# Editing a nanobody against ribonuclease VapC

The target was ribonuclease VapC from Deinococcus.

Target sequence: MIRLLLDTDTISLAVRGEGAVRRHLAATPLTELAVSSVTLMELEFGLSLKPARRAAVEAALSLWLPQVTVLDYGPQDALITAHIRVALRQQGQPTQPYDLLNAGMALARGLMLVTHNTREYERVDGLRLADWMGDTI

Starting nanobody, numbered sequentially along the chain: QVQLVESGGGLVQAGGSLRLSCAASGSISSYYLVGWYRQAPGKQRELVAAILKSGSLIYADSVKGRFTLSRDNAKNTVYLQMNSLKPEDTAVYYCNVNNRYDYWGQGTQVTVSS

A model of the two together, with the target as the first chain:
């Protein structure tokens, strides 16, 4: 069963070998991992801006990313994202739009969002978070 | 440590009703989310209804007006009243409690025949 949704920053940290991210990745069955189509868009955008890095980044990702499930951002994810956005606005704490897309998917599907940007996401009521930079499971 | 036991699933004709129960072995009063998810064959798990820490209720649009989430804190139990059931509601329904640890029930099958 898919359990964890990886964001773009976590994937970038894995490529660079930062913190505990590679140890968590190695310790986690790939069948439990997913990335969203939104994260794929963000990855491709980043590689298109810095094309000299593409070969190295794609080589590093080819070791594991093709085995990770890609989740299409769908209508149910969008409706939950809208709920989150309204709740944050009513609290006076609006968040960047792209950050909320993965938060909405994680809540809608009962996934844990793996991110280093925990400060932005801790305000989202009901959202499950993990940060793979630290060794804490 | 919280263990969750679902009950109340079964086979029902379209238009019928079922009431799901989720009994927790420990307190559910300090939670970030308490509610129900479902997974139909070949589909990803989706939220059905939840009570969030803020007290906000969330319902999937597909169930609004037909399903009602409630809880009895004295019994540490969460209920999902499902009315006007449709074949599209056929799924395994999972109780979920999230307080510091993510607790899931075993799931209860709901089958709605046309």
């Amino acid at each position: 069963m898919i359990r964890l949704l990886l964001d773009t920053d976590t994937i970038s940290l894995a490529v660079r070998g930062e913190g505990a991210v590679r140890r968590h990745l190695a310790a986690t069955p790939l069948t439990e991992l997913a990335v969203s189509s939104v994260t794929l868009m963000e990855l491709e955008f980043g590689l298109s801006l810095k094309p000299a890095r593409r070969a190295a980044v794609e080589a590093a990702l080819s070791l594991w990313l093709p085995q990770v499930t890609v989740l299409d951002y769908g209508p149910q994810d969008a409706l939950i994202t809208a709920h989150i956005r309204v709740a944050l606005r009513q609290q006076g704490q609006p968040t960047q739009p792209y950050d909320l897309l993965n938060a909405g998917m994680a809540l809608a599907r009962g996934l844990m969002l793996v991110t280093h940007n925990t400060r932005e996401y801790e305000r989202v009521d009901g959202l499950r978070l993990a940060d793979w930079m630290g060794d804490t499971i | 440590q919280v263990q969750l036991v679902e009950s109340g699933g079964g086979l029902v004709q379209a238009g019928g009703s079922l009431r799901l129960s989720c009994a927790a072995s420990g307190s559910i009063s300090s939670y970030y989310l308490v509610g129900w998810y479902r997974q139909a064959p070949g589909k990803q798990r989706e939220l059905v209804a939840a009570i969030l820490k803020s007290g906000s209720l969330i319902y999937a649009d597909s169930v609004k007006g037909r399903f009602t989430l409630s809880r009895d804190n004295a019994k540490n139990t969460v209920y999902l009243q499902m009315n006007s059931l449709k074949p599209e509601d056929t799924a395994v329904y999972y109780c979920n409690v999230n307080n510091r640890y993510d607790y899931w029930g075993q799931g209860t099958q709901v089958t709605v025949s046309s």

All structures and effects on binding described here came from computation, and none was measured.

## 1. Ser30→Gly + Leu33→Phe + Lys53→Arg

In the binder's CDR1, Ser30 had no steady contact and Leu33 rested on target Gly126. In CDR2, Lys53 hydrogen-bonded through its backbone to target Asp125. The edits tightened the binder's predicted grip, and this candidate became the working design.

Phe33 spread across target Leu107, Asp125 and Gly126, Arg53 added a salt bridge to Asp125, and Gly30 stayed free. Binder Tyr32 and Asn98 also reached this loop, while Ser54 lost its bonds to it. The broader ring and the charge pair plausibly helped, though neither was tested alone.

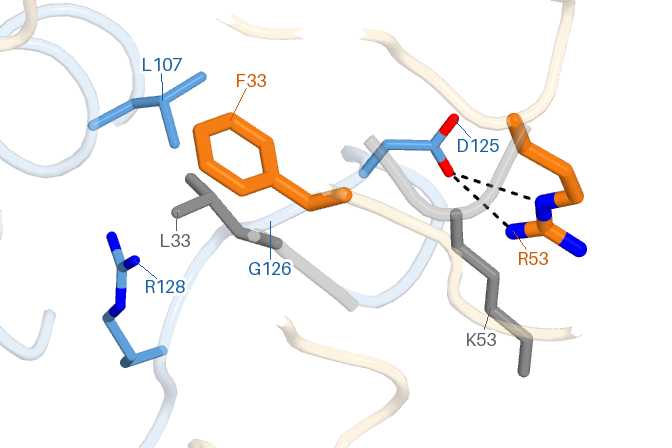
Leu33→Phe and Lys53→Arg beside target Leu107, Asp125, Gly126 and Arg128, with old side chains in gray, new ones in orange and target residues in blue. Throughout, dashed lines are the polar contacts of just the one model drawn; the text follows the consensus of the predictions, so the two can differ.

## 2. Phe33→Asp

Binder Phe33 covered target Leu107, Asp125 and Gly126. The predicted verdict on this edit was destabilizing for binding.

Asp33 hydrogen-bonded to the Gly126 backbone but left the other two residues. A polar bond probably could not repay the lost nonpolar cover, especially with another acid nearby.

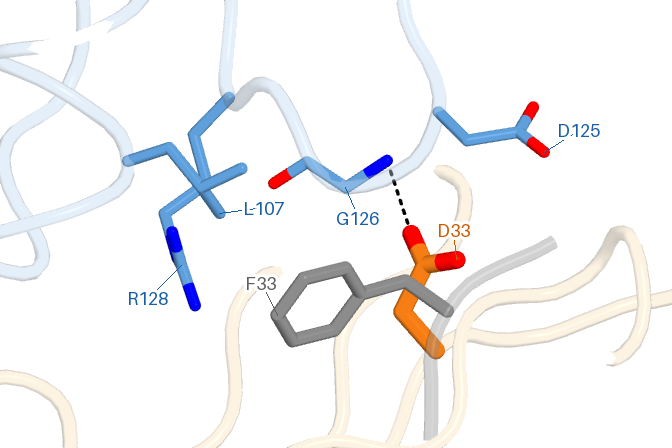
Phe33→Asp with target Leu107, Asp125, Gly126 and Arg128.

## 3. Asn96→Thr + Arg100→Asn + Asp102→Glu

In CDR3, binder Asn96 hydrogen-bonded to target Arg128, Asp102 formed a salt bridge with it, and Arg100 grazed target Glu122. When binding was modelled, the edits hurt it severely.

No reliable pose emerged. Disturbing both partners of Arg128 may have mattered, but the three effects could not be separated.

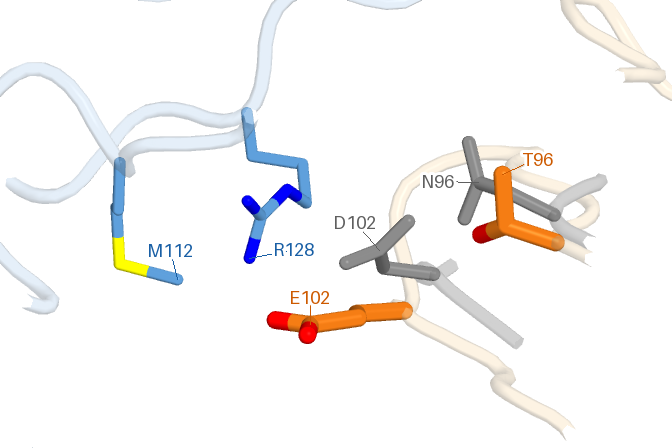
Asp102→Glu and Asn96→Thr near target Met112 and Arg128.

## 4. Phe33→Tyr + Arg100→Glu

Binder Phe33 lay against target Leu107, Asp125 and Gly126, and Arg100 skimmed target Glu122. If these edits were made, binding would probably be compromised.

Tyr33 kept Leu107 and Gly126, but both it and binder Tyr32 lost Asp125. Glu100 held no steady contact. Either the added hydroxyl or an acid placed near Glu122 could have been responsible.

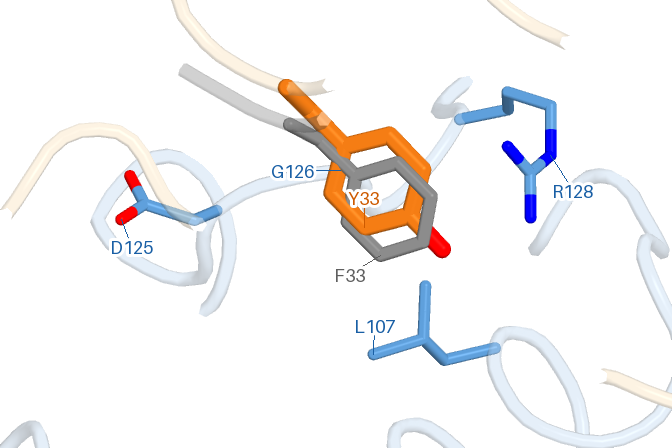
Phe33→Tyr with target Leu107, Asp125, Gly126 and Arg128.

## 5. Tyr32→His + Asp102→Ala

Binder Tyr32, in CDR1, leaned on target Asp125, and Asp102 paired with target Arg128. The modelled grip was greatly loosened.

The candidate had no dependable pose. Alanine cannot form a salt bridge, which made it the likelier cause, although His32 may have contributed.

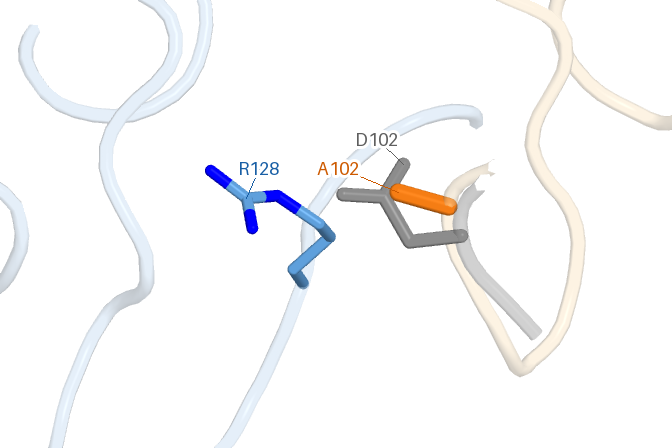
Asp102→Ala beside target Arg128.

## 6. Tyr32→Glu

Binder Tyr32 packed against target Asp125. The computed verdict was roughly neutral for binding, and the working design kept its tyrosine.

Glu32 hydrogen-bonded to the backbone of target Gly126 but brought a like charge close to Asp125. Gain and penalty may have cancelled.

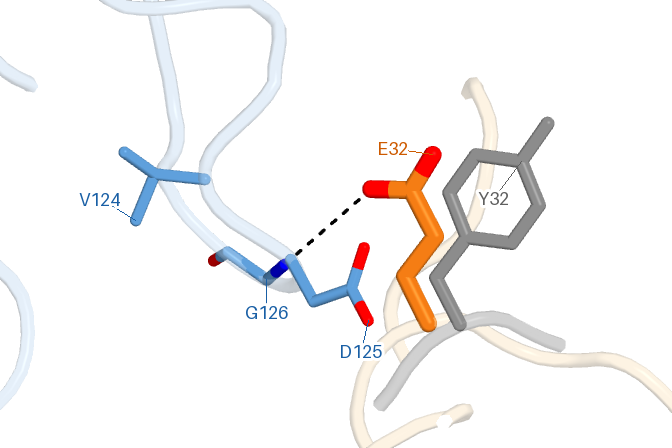
Tyr32→Glu with target Val124, Asp125 and Gly126.

## 7. Ile58→Gln + Asn96→Tyr + Asp102→Tyr

Binder Ile58, in CDR2, touched target His83, while Asn96 and Asp102 held target Arg128. Together the edits hurt predicted binding badly.

The complex could not be placed with confidence. Two bulky rings may have crowded Arg128 while removing its counter-charge, and the share of Gln58 was unknown.

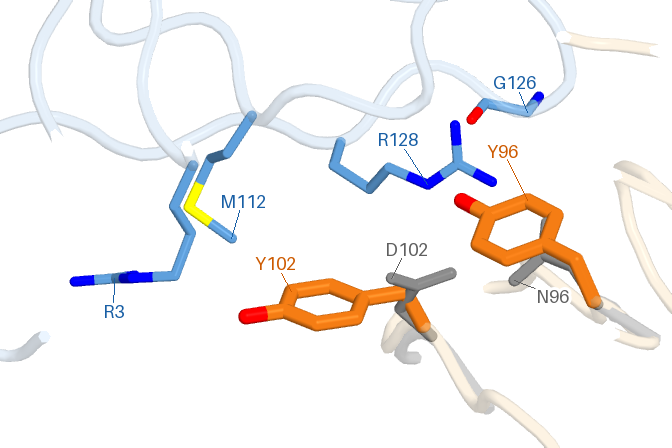
Asp102→Tyr and Asn96→Tyr, laid onto the working design's pose, near target Arg3, Met112, Gly126 and Arg128.

## 8. Arg53→Lys + Arg100→Tyr

Binder Arg53 made a salt bridge and a backbone hydrogen bond to target Asp125, and Arg100 lightly touched target Glu122. With these edits, binding would probably be severely compromised.

Lys53 preserved both bonds, Tyr100 found no steady partner, and binder Tyr32 slipped off Asp125. These modest changes did not explain so large a drop.

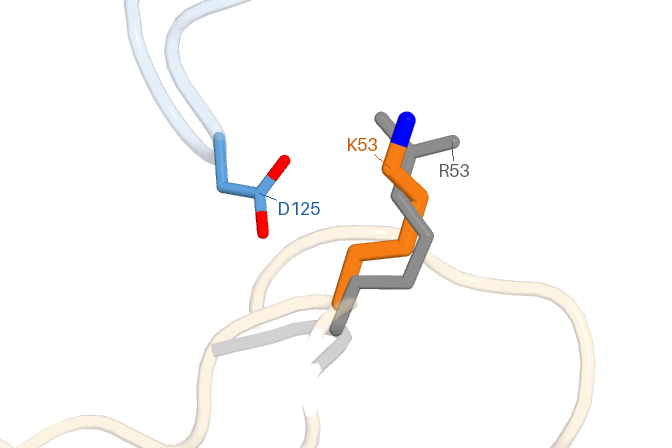
Arg53→Lys beside target Asp125.

## 9. Leu52→Tyr

Binder Leu52, in CDR2, only brushed target Ala87 and Asp125. The edit loosened the predicted grip sharply.

No trustworthy pose remained to show why. One possibility was that tyrosine's hydroxyl was pushed against the target without room or a bonding partner.

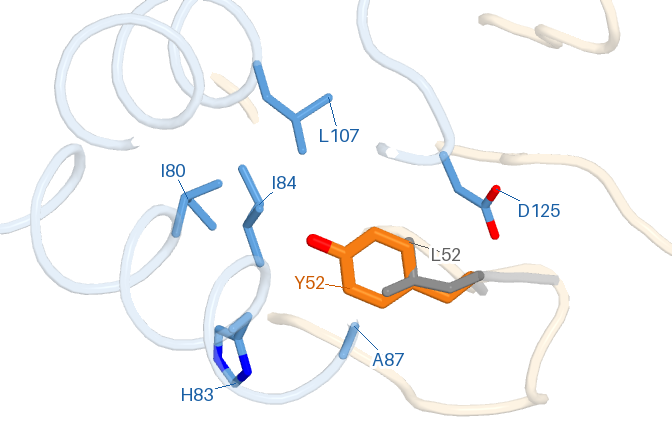
Leu52→Tyr among target Ile80, His83, Ile84, Ala87, Leu107 and Asp125.

## 10. Leu52→Phe + Asn98→Ile

Binder Leu52 was marginally in contact with target Ala87 and Asp125, and Asn98, in CDR3, sat on target Gly126. The pair was predicted to be destabilizing for binding.

Phe52 reached target His83, Leu107 and Asp125, binder Ile58 gained target Ile80, and Ile98 stayed on Gly126. The added packing did not explain the loss, though a branched, nonpolar residue may have suited the loop backbone poorly at position 98.

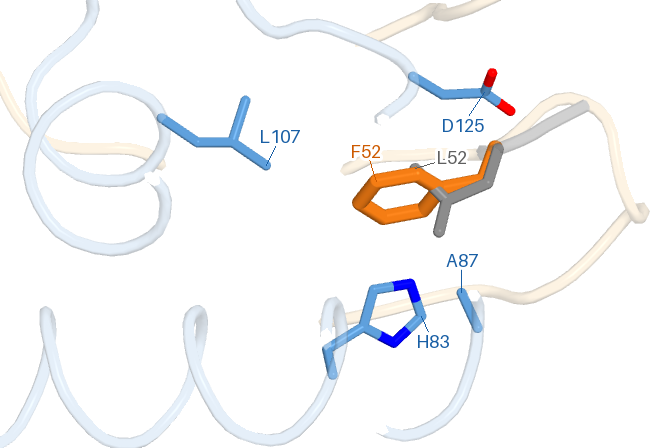
Leu52→Phe with target His83, Ala87, Leu107 and Asp125.

## 11. Phe33→Val + Asp102→Val

Binder Phe33 spanned target Leu107, Asp125 and Gly126, and Asp102 balanced the charge of target Arg128. In the model, the two valines hurt binding greatly.

No convincing pose was found. Valine has neither the ring's reach nor the acid's charge, so either loss could have been responsible.

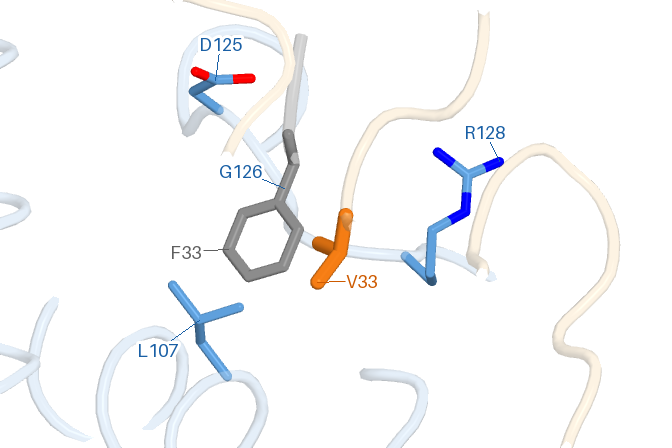
Phe33→Val with target Leu107, Asp125, Gly126 and Arg128.

## 12. Tyr32→Lys + Asn98→Gln + Asp102→Glu

Binder Tyr32, Asn98 and Asp102 contacted target Asp125, Gly126 and Arg128, respectively. If these edits were made, binding would probably be little changed, and they were not carried forward.

Lys32 scarcely reached Asp125, Gln98 added a hydrogen bond to the Gly126 backbone, and Glu102 kept the salt bridge. Either acid could apparently serve Arg128, which shifted suspicion in candidate 3 toward Thr96 or Asn100.

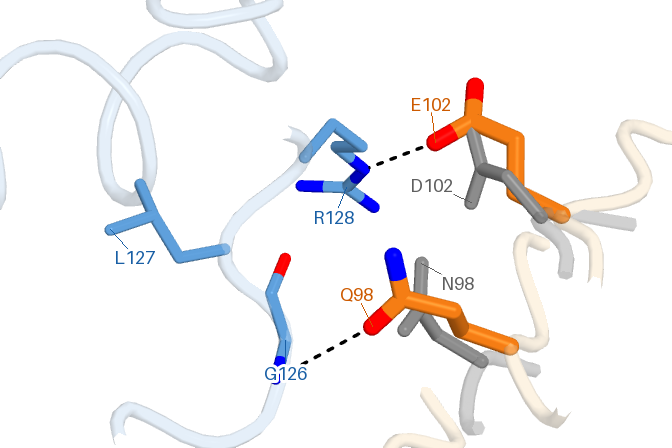
Asn98→Gln and Asp102→Glu along target Gly126, Leu127 and Arg128.

## 13. Ser54→Gly + Leu57→Phe + Ile58→Thr

In the binder's CDR2, Ser54 grazed target Asp125, Leu57 grazed target His83, and Ile58 packed on His83. The computed grip became much looser.

The pose was left uncertain. Threonine offers the target helix less nonpolar surface, and glycine may have made the loop more flexible, but no edit could be singled out.

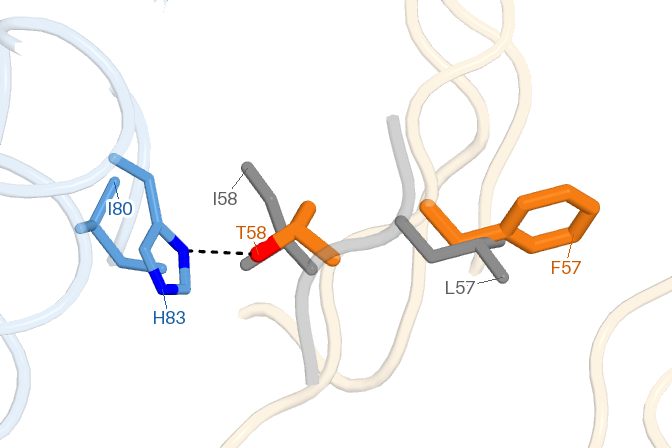
Ile58→Thr and Leu57→Phe near target Ile80 and His83.

## 14. Leu52→Phe

Binder Leu52 made only glancing contact with target Ala87 and Asp125. The predicted verdict was stabilizing for binding, and this candidate became the working design.

Phe52 packed on target His83 and Leu107, and binder Ile58 gained target Ile80, although binder Phe33 and Arg53 each gave up a contact with Asp125. The ring probably filled space that leucine had left open. By comparison, the hydroxyl looked like the liability in candidate 9, and Ile98 the one in candidate 10.

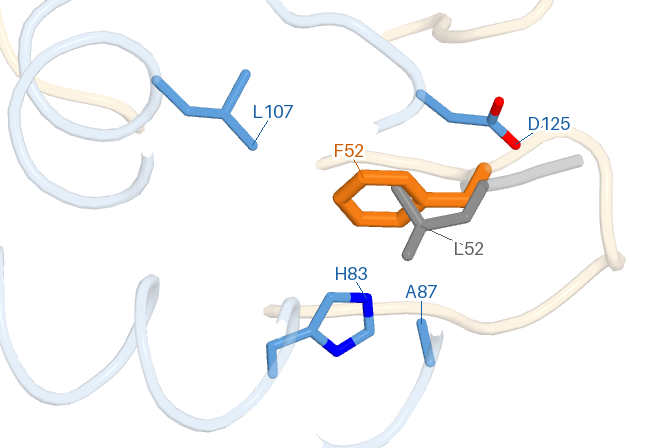
Leu52→Phe with target His83, Ala87, Leu107 and Asp125.

## 15. Asp102→Ser

Binder Asp102 still packed on target Arg128 and formed a salt bridge with it. Evaluated alone, the edit hurt predicted binding severely.

No reliable pose survived. Serine is polar but uncharged, so this arrangement of the complex seemed to depend on the charge pair.

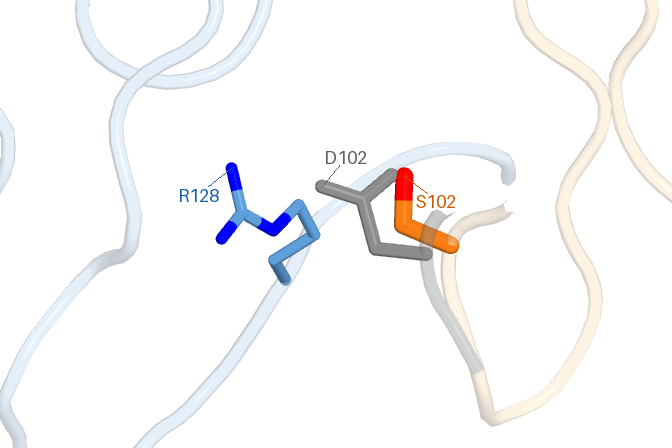
Asp102→Ser beside target Arg128.

## 16. Ile58→Phe + Asp102→Gly

Binder Ile58 rested on target Ile80 and His83, and Asp102 was paired with target Arg128. With these edits, binding would probably be improved, and the candidate became the working design.

The pose shifted. Phe58 lay along target Gln76, Leu79, Ile80 and His83, binder Phe52 gained Ile80, and binder Arg53 hydrogen-bonded to target Gln91. Gly102 hardly touched Arg128, and binder Tyr37 and Asn96 lost their hydrogen bonds to it. Wider packing on the helix may have made the salt bridge dispensable, or glycine may have let CDR3 settle differently. Neither edit was tested alone.

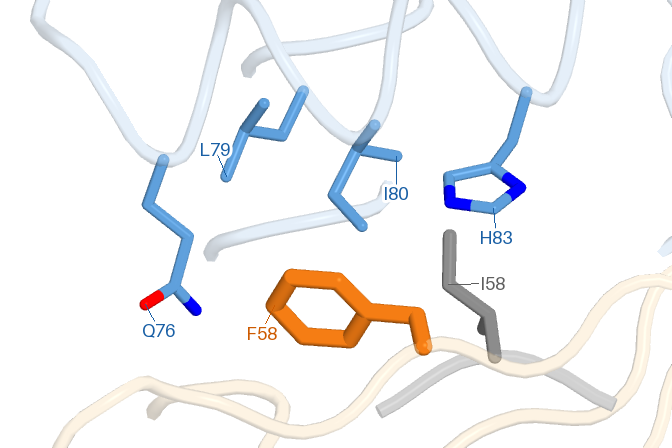
Ile58→Phe along target Gln76, Leu79, Ile80 and His83.

## 17. Phe33→Val + Tyr101→Met

Binder Phe33 once more covered target Leu107, Asp125 and Gly126, while Tyr101, in CDR3, had no steady contact. The predicted grip was greatly weakened.

No pose could be trusted. Losing the ring was the likelier cause, consistent with candidates 2 and 11, though Met101 could have altered the shape of CDR3.

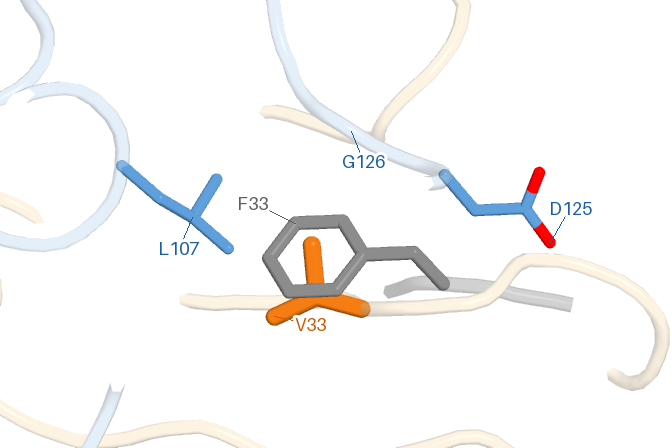
Phe33→Val with target Leu107, Asp125 and Gly126.

## 18. Arg53→Thr + Asn99→Gln + Arg100→Asn

Binder Arg53 bonded to target Gln91 and Asp125, and Asn99 packed on target Arg128. Binder Arg100 now hydrogen-bonded to the backbone of target Glu122 and paired backbone to backbone with target Leu129. The computed verdict was strongly destabilizing for binding.

The candidate lacked a credible pose. Two short, neutral side chains probably could not replace the arginines' reach and charge, and the role of Gln99 was unresolved.

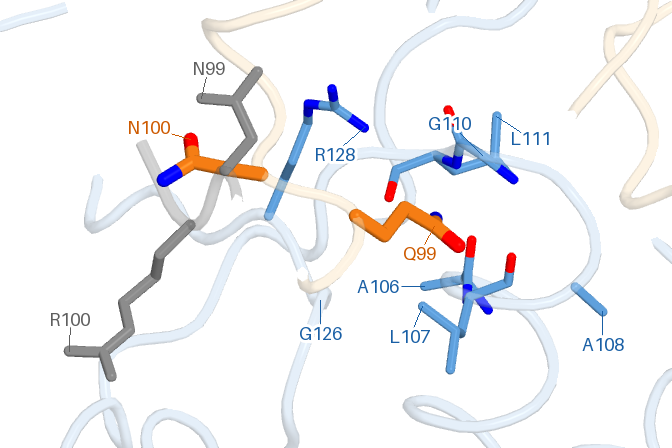
Asn99→Gln and Arg100→Asn, laid onto the working design's pose, near target Leu107, Gly110, Gly126 and Arg128.

## What the predictions favor against VapC

Candidate 16 was the best design, with a confidently modelled interface and far better predicted binding than the start. It carried Ser30→Gly + Leu33→Phe + Leu52→Phe + Lys53→Arg + Ile58→Phe + Asp102→Gly.

Final sequence: QVQLVESGGGLVQAGGSLRLSCAASGSISGYYFVGWYRQAPGKQRELVAAIFRSGSLFYADSVKGRFTLSRDNAKNTVYLQMNSLKPEDTAVYYCNVNNRYGYWGQGTQVTVSS

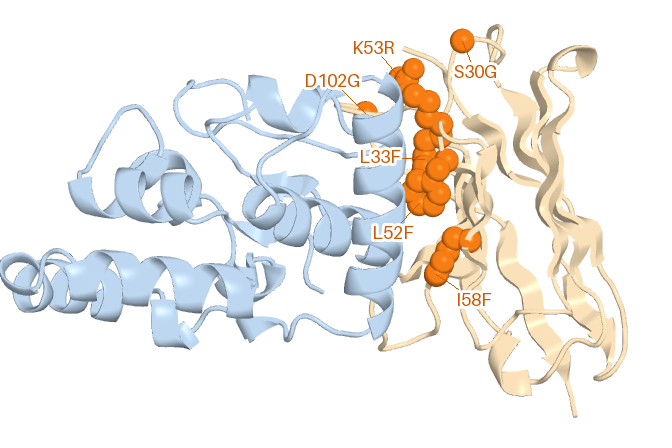
The final complex, with the target in pale blue, the binder in pale orange and side chains that differ from the start as orange spheres.

The predictions favored phenylalanine at three binder positions: 33 over target Leu107, Asp125 and Gly126; 52 against Ile80, His83 and Leu107; and 58 along the helix from Gln76 to His83. Only at 52 was the gain traced to a single edit. Around these rings they favored long, basic side chains, with binder Arg53 at target Asp125 and Gln91, and binder Arg100 at target Glu122. Framework residues Tyr37, Gln44, Leu47 and Trp104 also contacted the target but were never varied.

The predictions argued against aspartate at binder position 33 and tyrosine at 52. Candidates with valine or tyrosine at 33, polar residues at 58, isoleucine at 98, or any replacement of Asn96 or Arg100 also fared worse, always alongside other edits. Position 32 was more tolerant, accepting either charge. At 102 the predictions favored keeping an acid opposite target Arg128, except in the shifted pose, where glycine was accepted together with Phe58.